Designing a Minibinder for Bacterial Ribonuclease HI

The chosen site on ribonuclease HI posed a problem of mixed chemistry: a helical surface on which hydrocarbon side chains lay among polar and positively charged ones. A binder had to accommodate both kinds at close range. All structures and outcomes below were predicted by computation, and none was tested by experiment.

Target sequence: MQNDAIIIHTDGGSRGNPGPAACAFVAELKGKVLEKQSKFLNTNTNNVAEYEGVLLALNWLLKSKHAFKENNVIFFLDSELVVKQLNGVYKIKKPELQILNLSIRKIFSELDKKIFFKHIPREQNKVADFLLNEELDKHF

Starting binder sequence: QLLENKSPKELKKLFEDYMFELMHKKLEEKAEKGDDDEEDDDEELEKMVEDIVNQLKNKFPGYPMKNEESIEETREQIRKLLQ

Here is the predicted structure of the unmutated complex.
């Protein structure tokens, strides 16, 4: 009954660091796409954009929390640094990233789900990467 | 606004909301000072942690921070998020 997890791939990036930035996610359950979103972030850094991608997906999940009985959510990111920061292995020194992390942690307390973050190679994050670049292209 | 008629689950939620609000405020103040702020001093971190804990004690007397163990657990939680 609880063997399935909601799978979320996120990505975020900028053209220039800082530069025009965007983030995106795709959420799946049992191989079926539940949601795709992207968001333009104006001028920002790559790392802010990565965190914003996670936050975008978590806000969607919070709005949808009663639609899914699954207890586990697995996030895949292609940024090893961000994954280690979100998992608490690395300290987060920049106040702007600390604020985003705090927002992320607040949503955990409001979701009755276990959240996992895992690193994947970039070639395995193609859908989120495509959504991210499509969002950036809209603003040029 | 009165806390006396809240269940333990409701009180825990209100406590956590206020705790995150206080932490958010501290981090915004830190961000306004810029990235080269010397707030990484252990003394300054502990002052922020104790300020938040004291405000939590004032607003939520007796629960969920009811003993030294639970107070220290809250300190460590706050410390990890602010450092």
């Amino acid at each position: 009954m609880q063997n399935d997890a909601i799978i979320i791939h996120t990505d975020g990036g900028s053209r220039g660091n800082p530069g025009p930035a965007a983030c995106a996610f795709v959420a799946e359950l049992k191989g079926k796409v539940l949601e795709k979103q992207s968001k333009f972030l104006n001028t920002n850094t790559n790392n802010v954009a990565e965190y914003e991608g996670v936050l975008l997906a978590l806000n969607w999940l919070l709005k949808s929390k009663h639609a899914f009985k699954e207890n586990n959510v697995i996030f895949f990111l292609d940024s090893e640094l961000v994954v280690k920061q979100l998992n608490g292995v690395y300290k987060i020194k920049k106040p702007e990233l600390q604020i985003l992390n705090l927002s992320i942690r607040k949503i955990f307390s409001e979701l009755d789900k276990k959240i996992f973050f895992k690193h994947i190679p970039r070639e395995q994050n193609k859908v989120a990467d495509f959504l991210l670049n499509e969002e950036l292209d809209k603003h040029f | 606004q009165l806390l006396e008629n809240k269940s333990p689950k409701e009180l825990k939620k209100l406590f956590e909301d206020y705790m995150f609000e206080l932490m958010h405020k501290k981090l915004e103040e830190k961000a306004e000072k810029g990235d080269d702020d010397e707030e990484d001093d252990d003394e300054e971190l502990e002052k922020m942690v104790e300020d938040i804990v004291n405000q939590l004690k004032n607003k939520f007397p007796g629960y969920p921070m009811k003993n030294e163990e639970s107070i220290e657990e809250t300190r460590e939680q706050i410390r990890k998020l602010l450092q």

The binder had 83 residues, so residues numbered above 90 belong to the target. Each mutant was compared with the template, the best design up to that point.

1. The M23A/K66Q mutant was predicted to bind less tightly than the template. Ala23, in the binder's first helix, still touched the target's Leu102, but presumably covered less of it than methionine had. Loop position 66 made no steady contact before or after. The binder's Lys13 also lost its salt bridge to Glu110.

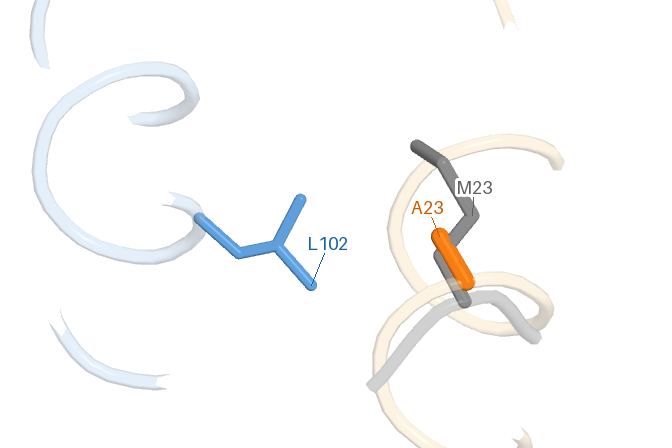
M23A beside Leu102, with the old side chain in gray, the new one in orange and the target in blue. Only one of the repeated predictions is pictured each time, with dashes for its possible hydrogen bonds; the text counts only contacts that most of the models share.

2. The D17T/L81Y mutant looked like a worse binder in the model. Neutral Thr17, in helix 1, gave up the aspartate's salt bridge to Lys106, and the bridge from Lys13 to Glu110 vanished too. Tyr81, in helix 3, met Leu102 and Arg105 as leucine had. The lost charge pairs may explain the decline.

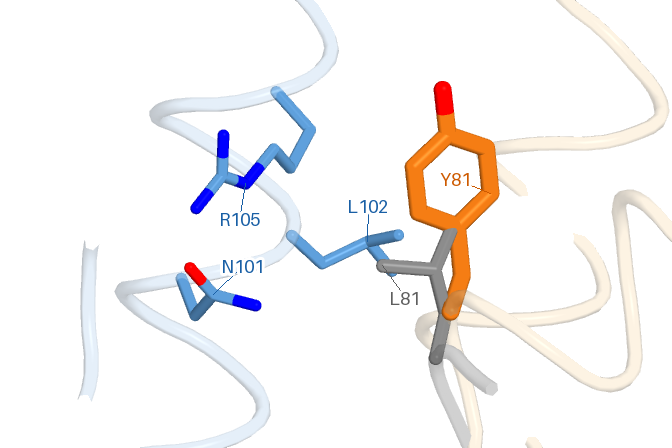
L81Y near the target's Asn101, Leu102 and Arg105.

3. With L27R and Q83H, predicted affinity fell sharply, and the binder could not be placed reliably on the target. Leu27, in helix 1, had rested against Gln98, Ile99 and Leu102, whereas terminal Gln83 had only grazed the surface. A positive charge on that largely nonpolar patch was the likelier cause.

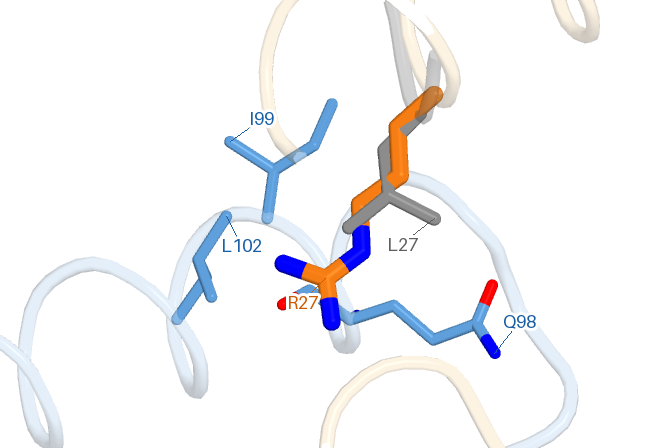
L27R overlaid on the template's pose, with the target's Gln98, Ile99 and Leu102.

4. The H24F/D41E mutant was expected to bind more tightly, and it became the template. In helix 1, His24 had packed against Ile99 alone; the more hydrophobic Phe24 also reached Leu102 and Ser103. In helix 2, the longer Glu41 formed salt bridges to Lys91 and Lys93, where aspartate had made no steady contact. Either gain could have offset the few contacts lost elsewhere.

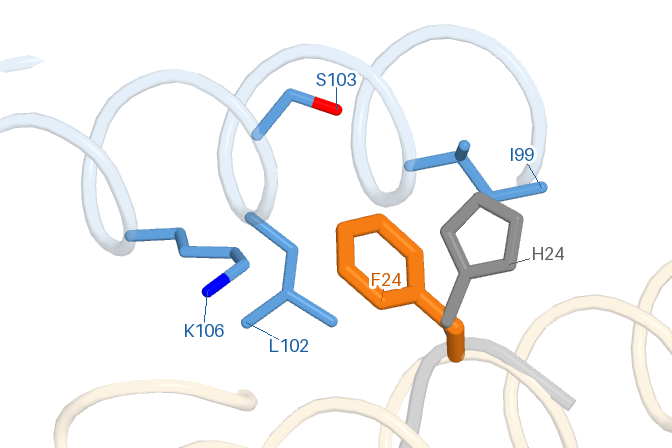
H24F among the target's Ile99, Leu102, Ser103 and Lys106.

5. The L27A/E28S mutant modelled as a worse binder. Ala27 only brushed Ile99 and Leu102, and the binder's Phe20 lost contact with Leu102. Position 28 stayed at the fringe of Ile99, so the missing leucine bulk seemed the main cost.

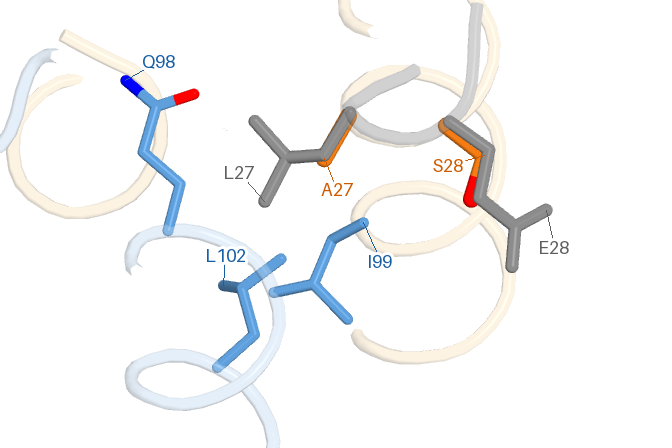
L27A and E28S opposite the target's Gln98, Ile99 and Leu102.

6. On introducing F20W and F24E, computed affinity decreased. Trp20, in helix 1, kept the phenylalanine's contacts with Leu102, Arg105 and Lys106. Glu24 retained just a glancing contact with Leu102, suggesting that a carboxylate was a poor substitute for a ring on this nonpolar surface.

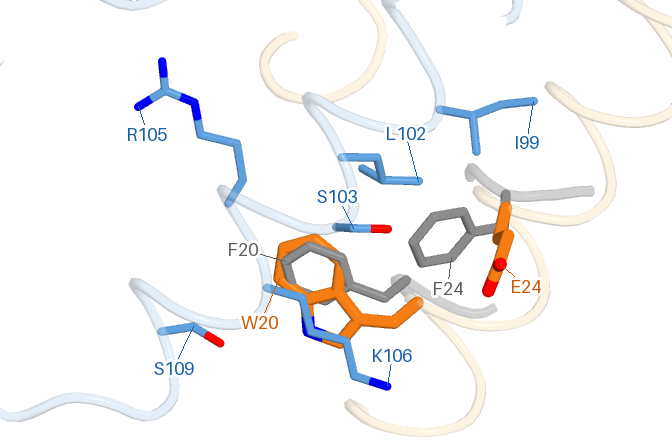
F20W and F24E facing the target's Ile99, Leu102, Ser103, Arg105 and Lys106.

7. The F20Q/E28R mutant was predicted to bind far less tightly. Polar Gln20 kept Lys106 but released Leu102 and Arg105, while Arg28 remained peripheral. Leu27 also lost Leu102, and Leu81 lost Arg105. New contacts from the binder's Lys30 and Leu82 apparently could not make up for the thinner packing.

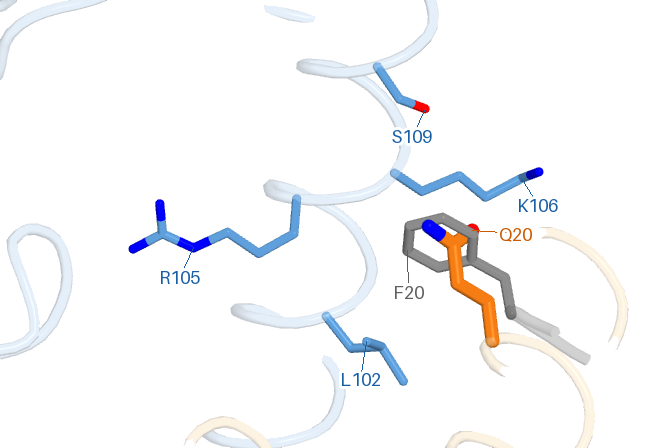
F20Q near the target's Leu102, Arg105 and Lys106.

8. The F24N/L81E mutant appeared a much worse binder in the prediction. Small, polar Asn24 scarcely reached Ile99 and Leu102. Glu81 lay against Arg105, as leucine had, without forming a salt bridge. Both mutations removed hydrophobic surface, and both may have contributed.

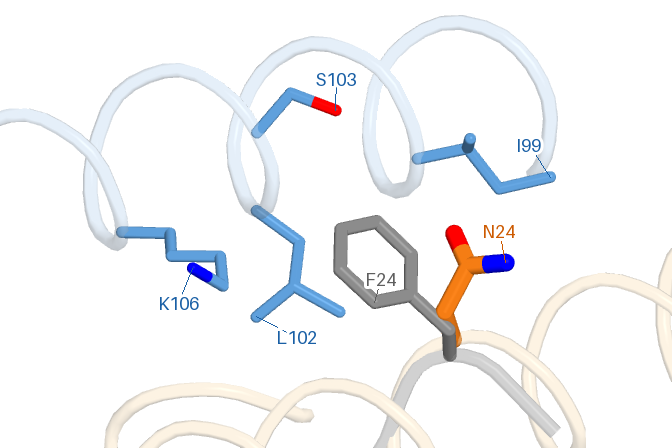
F24N with the target's Ile99, Leu102, Ser103 and Lys106.

9. With F20L and L82I, predicted affinity stayed about the same, and the template was retained. Leu20 lost Arg105 but held Leu102 and Lys106, so an aliphatic group seemed adequate there. Ile82, in helix 3, remained marginal. A new backbone hydrogen bond from the binder's Gln83 to Ile92 may have provided some compensation.

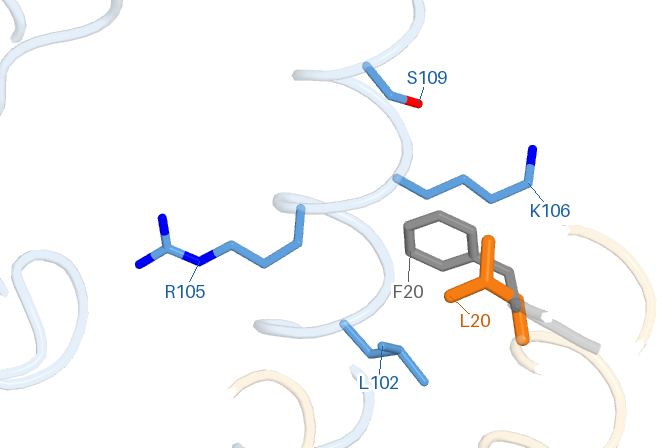
F20L beside the target's Leu102, Arg105 and Lys106.

10. The M23V/L27A mutant was expected to bind less tightly. Val23 preserved contact with Leu102, but Ala27 again fell short of the patch that leucine had covered, and Phe20 again lost Leu102. The repeated pattern implicated the truncation at position 27.

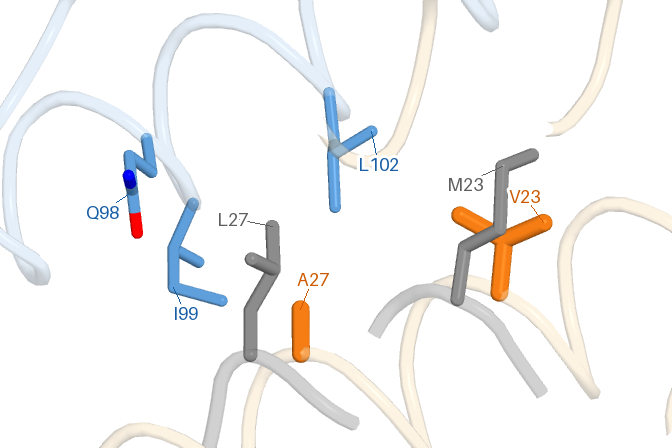
L27A and M23V opposite the target's Gln98, Ile99 and Leu102.

11. The F24L/A31K mutant looked like a poorer binder in the model. Leu24 kept Ile99 but lost Leu102 and Ser103, suggesting that hydrophobicity without the ring's reach was insufficient. Lys31, farther along helix 1, touched Pro95 as alanine had.

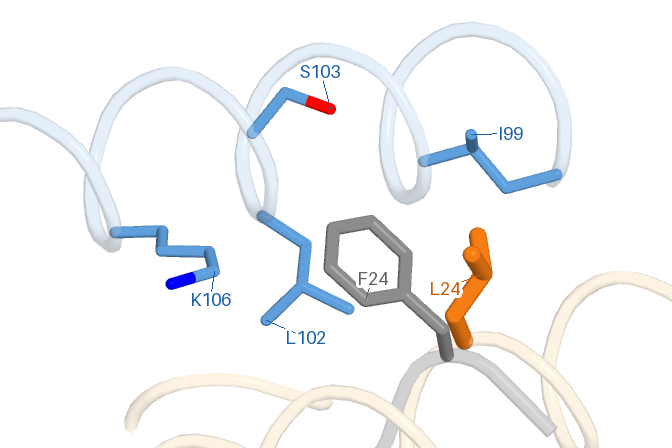
F24L near the target's Ile99, Leu102, Ser103 and Lys106.

12. With E16I and F20W, computed affinity increased, and this mutant became the template. Trp20 spread a larger ring against the same Leu102, Arg105 and Lys106, and neighboring Phe24 now reached Lys106 too. Position 16, in helix 1, had no steady target contact as either residue, though it could have acted indirectly. The gain could not be assigned to one mutation, but it suggested that Glu24 had been the liability in mutant 6.

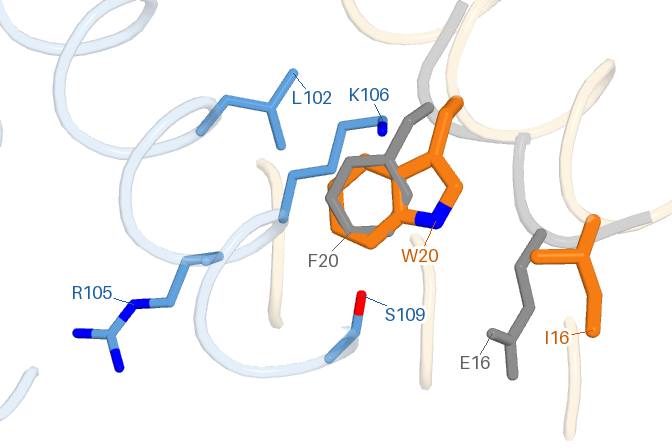
F20W and E16I with the target's Leu102, Arg105, Lys106 and Ser109.

13. The M23I/L82S mutant was predicted to bind far more weakly, with no dependable placement on the target. Met23 had packed against Leu102, while Leu82 had only skimmed Gln98 and Leu102. These contacts hardly explained so large an effect; branching at 23 or polarity at 82 might have disturbed the binder's own helices.

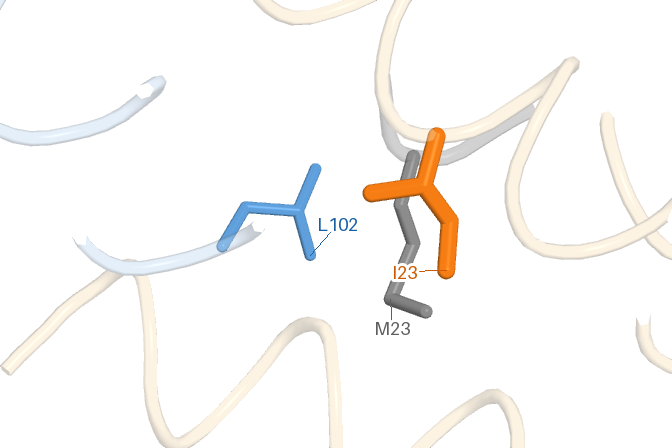
M23I next to the target's Leu102.

14. The F24V/L27H mutant modelled as a much worse binder. Val24 kept only Ile99 of the ring's four partners. His27 retained the leucine's contacts and hydrogen-bonded to Gln98, but Lys30 lost its own bond to that residue. Neither this exchange nor a restored salt bridge from Asp17 to Lys106 seemed to replace the lost packing.

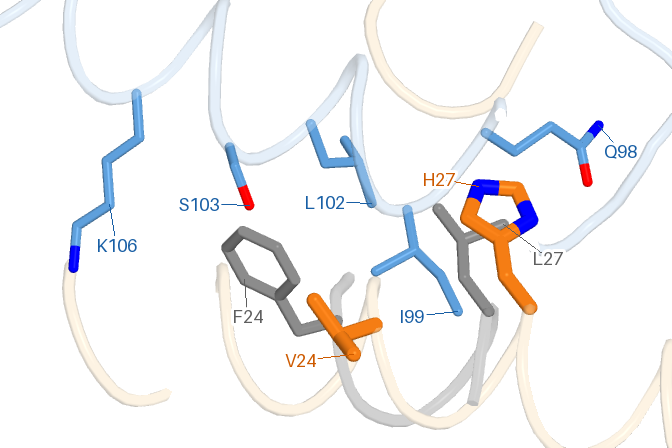
L27H and F24V facing the target's Gln98, Ile99, Leu102, Ser103 and Lys106.

15. On introducing F24Y and L82F, predicted affinity decreased. Tyr24 hydrogen-bonded to the side chain and backbone of Ser103 but lost Lys106, and Phe82 made no steady target contact. The new bonds may not have repaid the cost of stripping water from the hydroxyl, although Phe82 could also have been responsible.

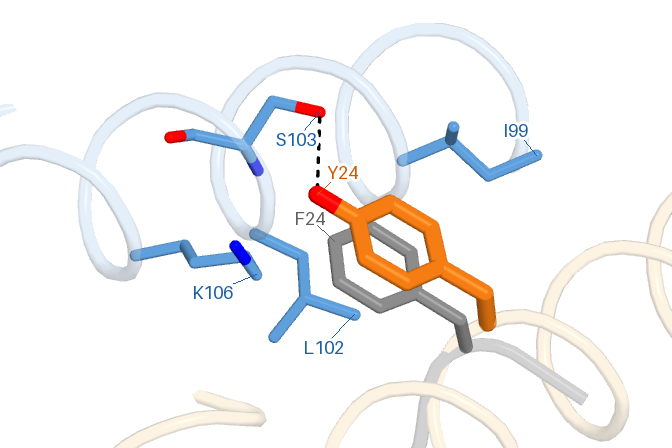
F24Y among the target's Ile99, Leu102, Ser103 and Lys106.

16. The M23F/A31I mutant was expected to bind far less tightly. Phe23 still met Leu102, and Ile31 packed against Pro95 and Ile99, which alanine had only grazed. However, Phe24 lost Ile99 and Leu81 lost Arg105, suggesting that the added bulk displaced established contacts.

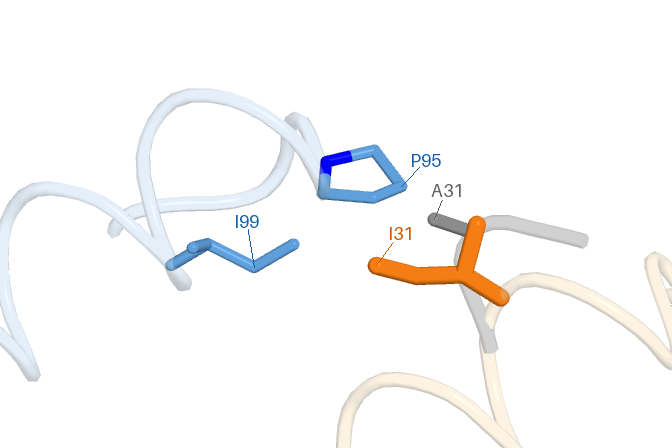
A31I against the target's Pro95 and Ile99.

17. The L27V/K30M mutant appeared a far worse binder in the prediction. The shorter Val27 no longer reached Leu102, and Met23 lost it as well. Met30, in helix 1, gave up the lysine's packing on Pro95 and its hydrogen bond to Gln98. Both losses plausibly mattered.

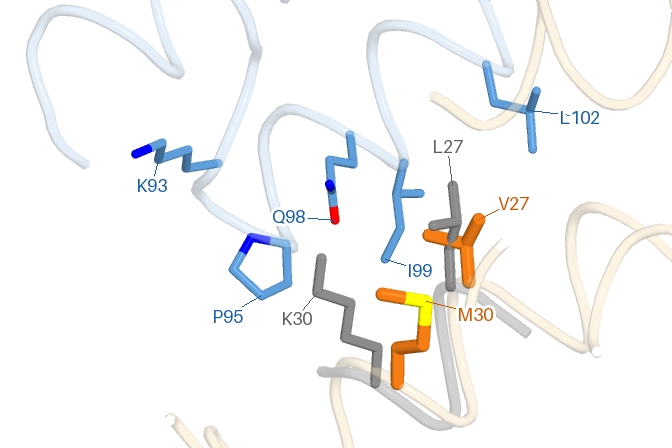
L27V and K30M near the target's Pro95, Gln98, Ile99 and Leu102.

18. With F24N and L82S, computed affinity dropped steeply, and no reliable complex emerged. Asparagine replaced a ring that had spanned four target residues, and serine replaced a peripheral leucine. Each mutation had already appeared in a much weaker predicted binder, so their effects could not be separated.

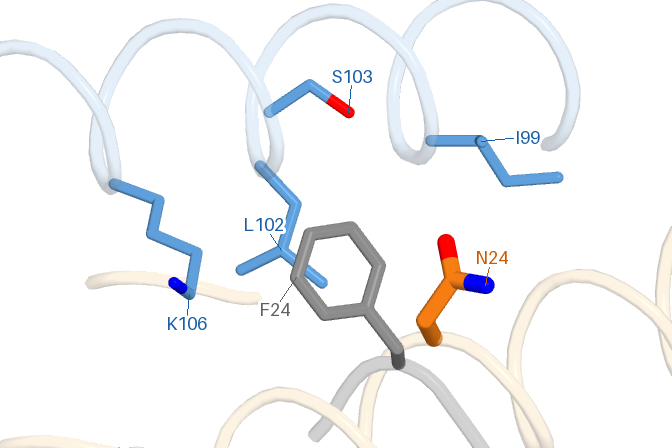
F24N with the target's Ile99, Leu102, Ser103 and Lys106.

The best design overall was mutant 12, carrying E16I, F20W, H24F and D41E. Its interface was modelled with confidence, and it was predicted to bind far better than the starting design.

Final binder sequence: QLLENKSPKELKKLFIDYMWELMFKKLEEKAEKGDDDEEDEDEELEKMVEDIVNQLKNKFPGYPMKNEESIEETREQIRKLLQ

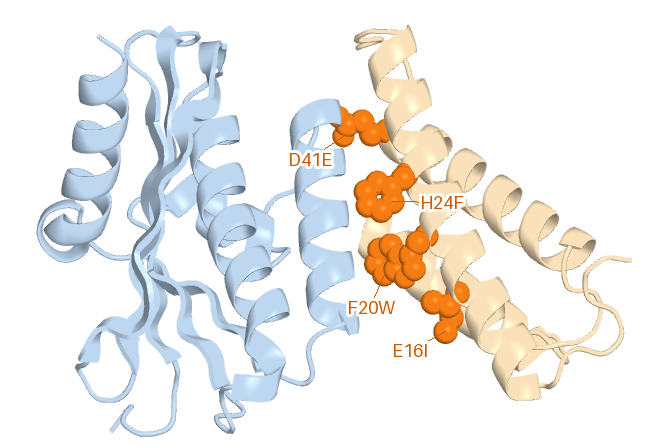
The final complex, with the target in pale blue, the binder in pale orange and the side chains changed from the start as orange spheres.

For this target, the predictions favored one hydrophobic face of helix 1 laid over Ile99 and Leu102. On the binder, position 20 suited a large nonpolar side chain, tryptophan in the best design, which could also lie along Arg105 and Lys106. Phenylalanine was preferred at 24, methionine at 23 and leucine at 27. Around this core, Lys30 hydrogen-bonded to Gln98 and Leu81 packed against Arg105. Acidic residues in helix 2 met the target's loop lysines, with Glu41 resting on Lys93 and Asp42 forming a salt bridge to Lys91.

The predictions argued against smaller or polar side chains at 24 and 27, glutamine at 20, extra bulk at 31 and serine at 82, though all were tried only in pairs. New hydrogen bonds and salt bridges did not rescue mutants that had lost central hydrophobic packing.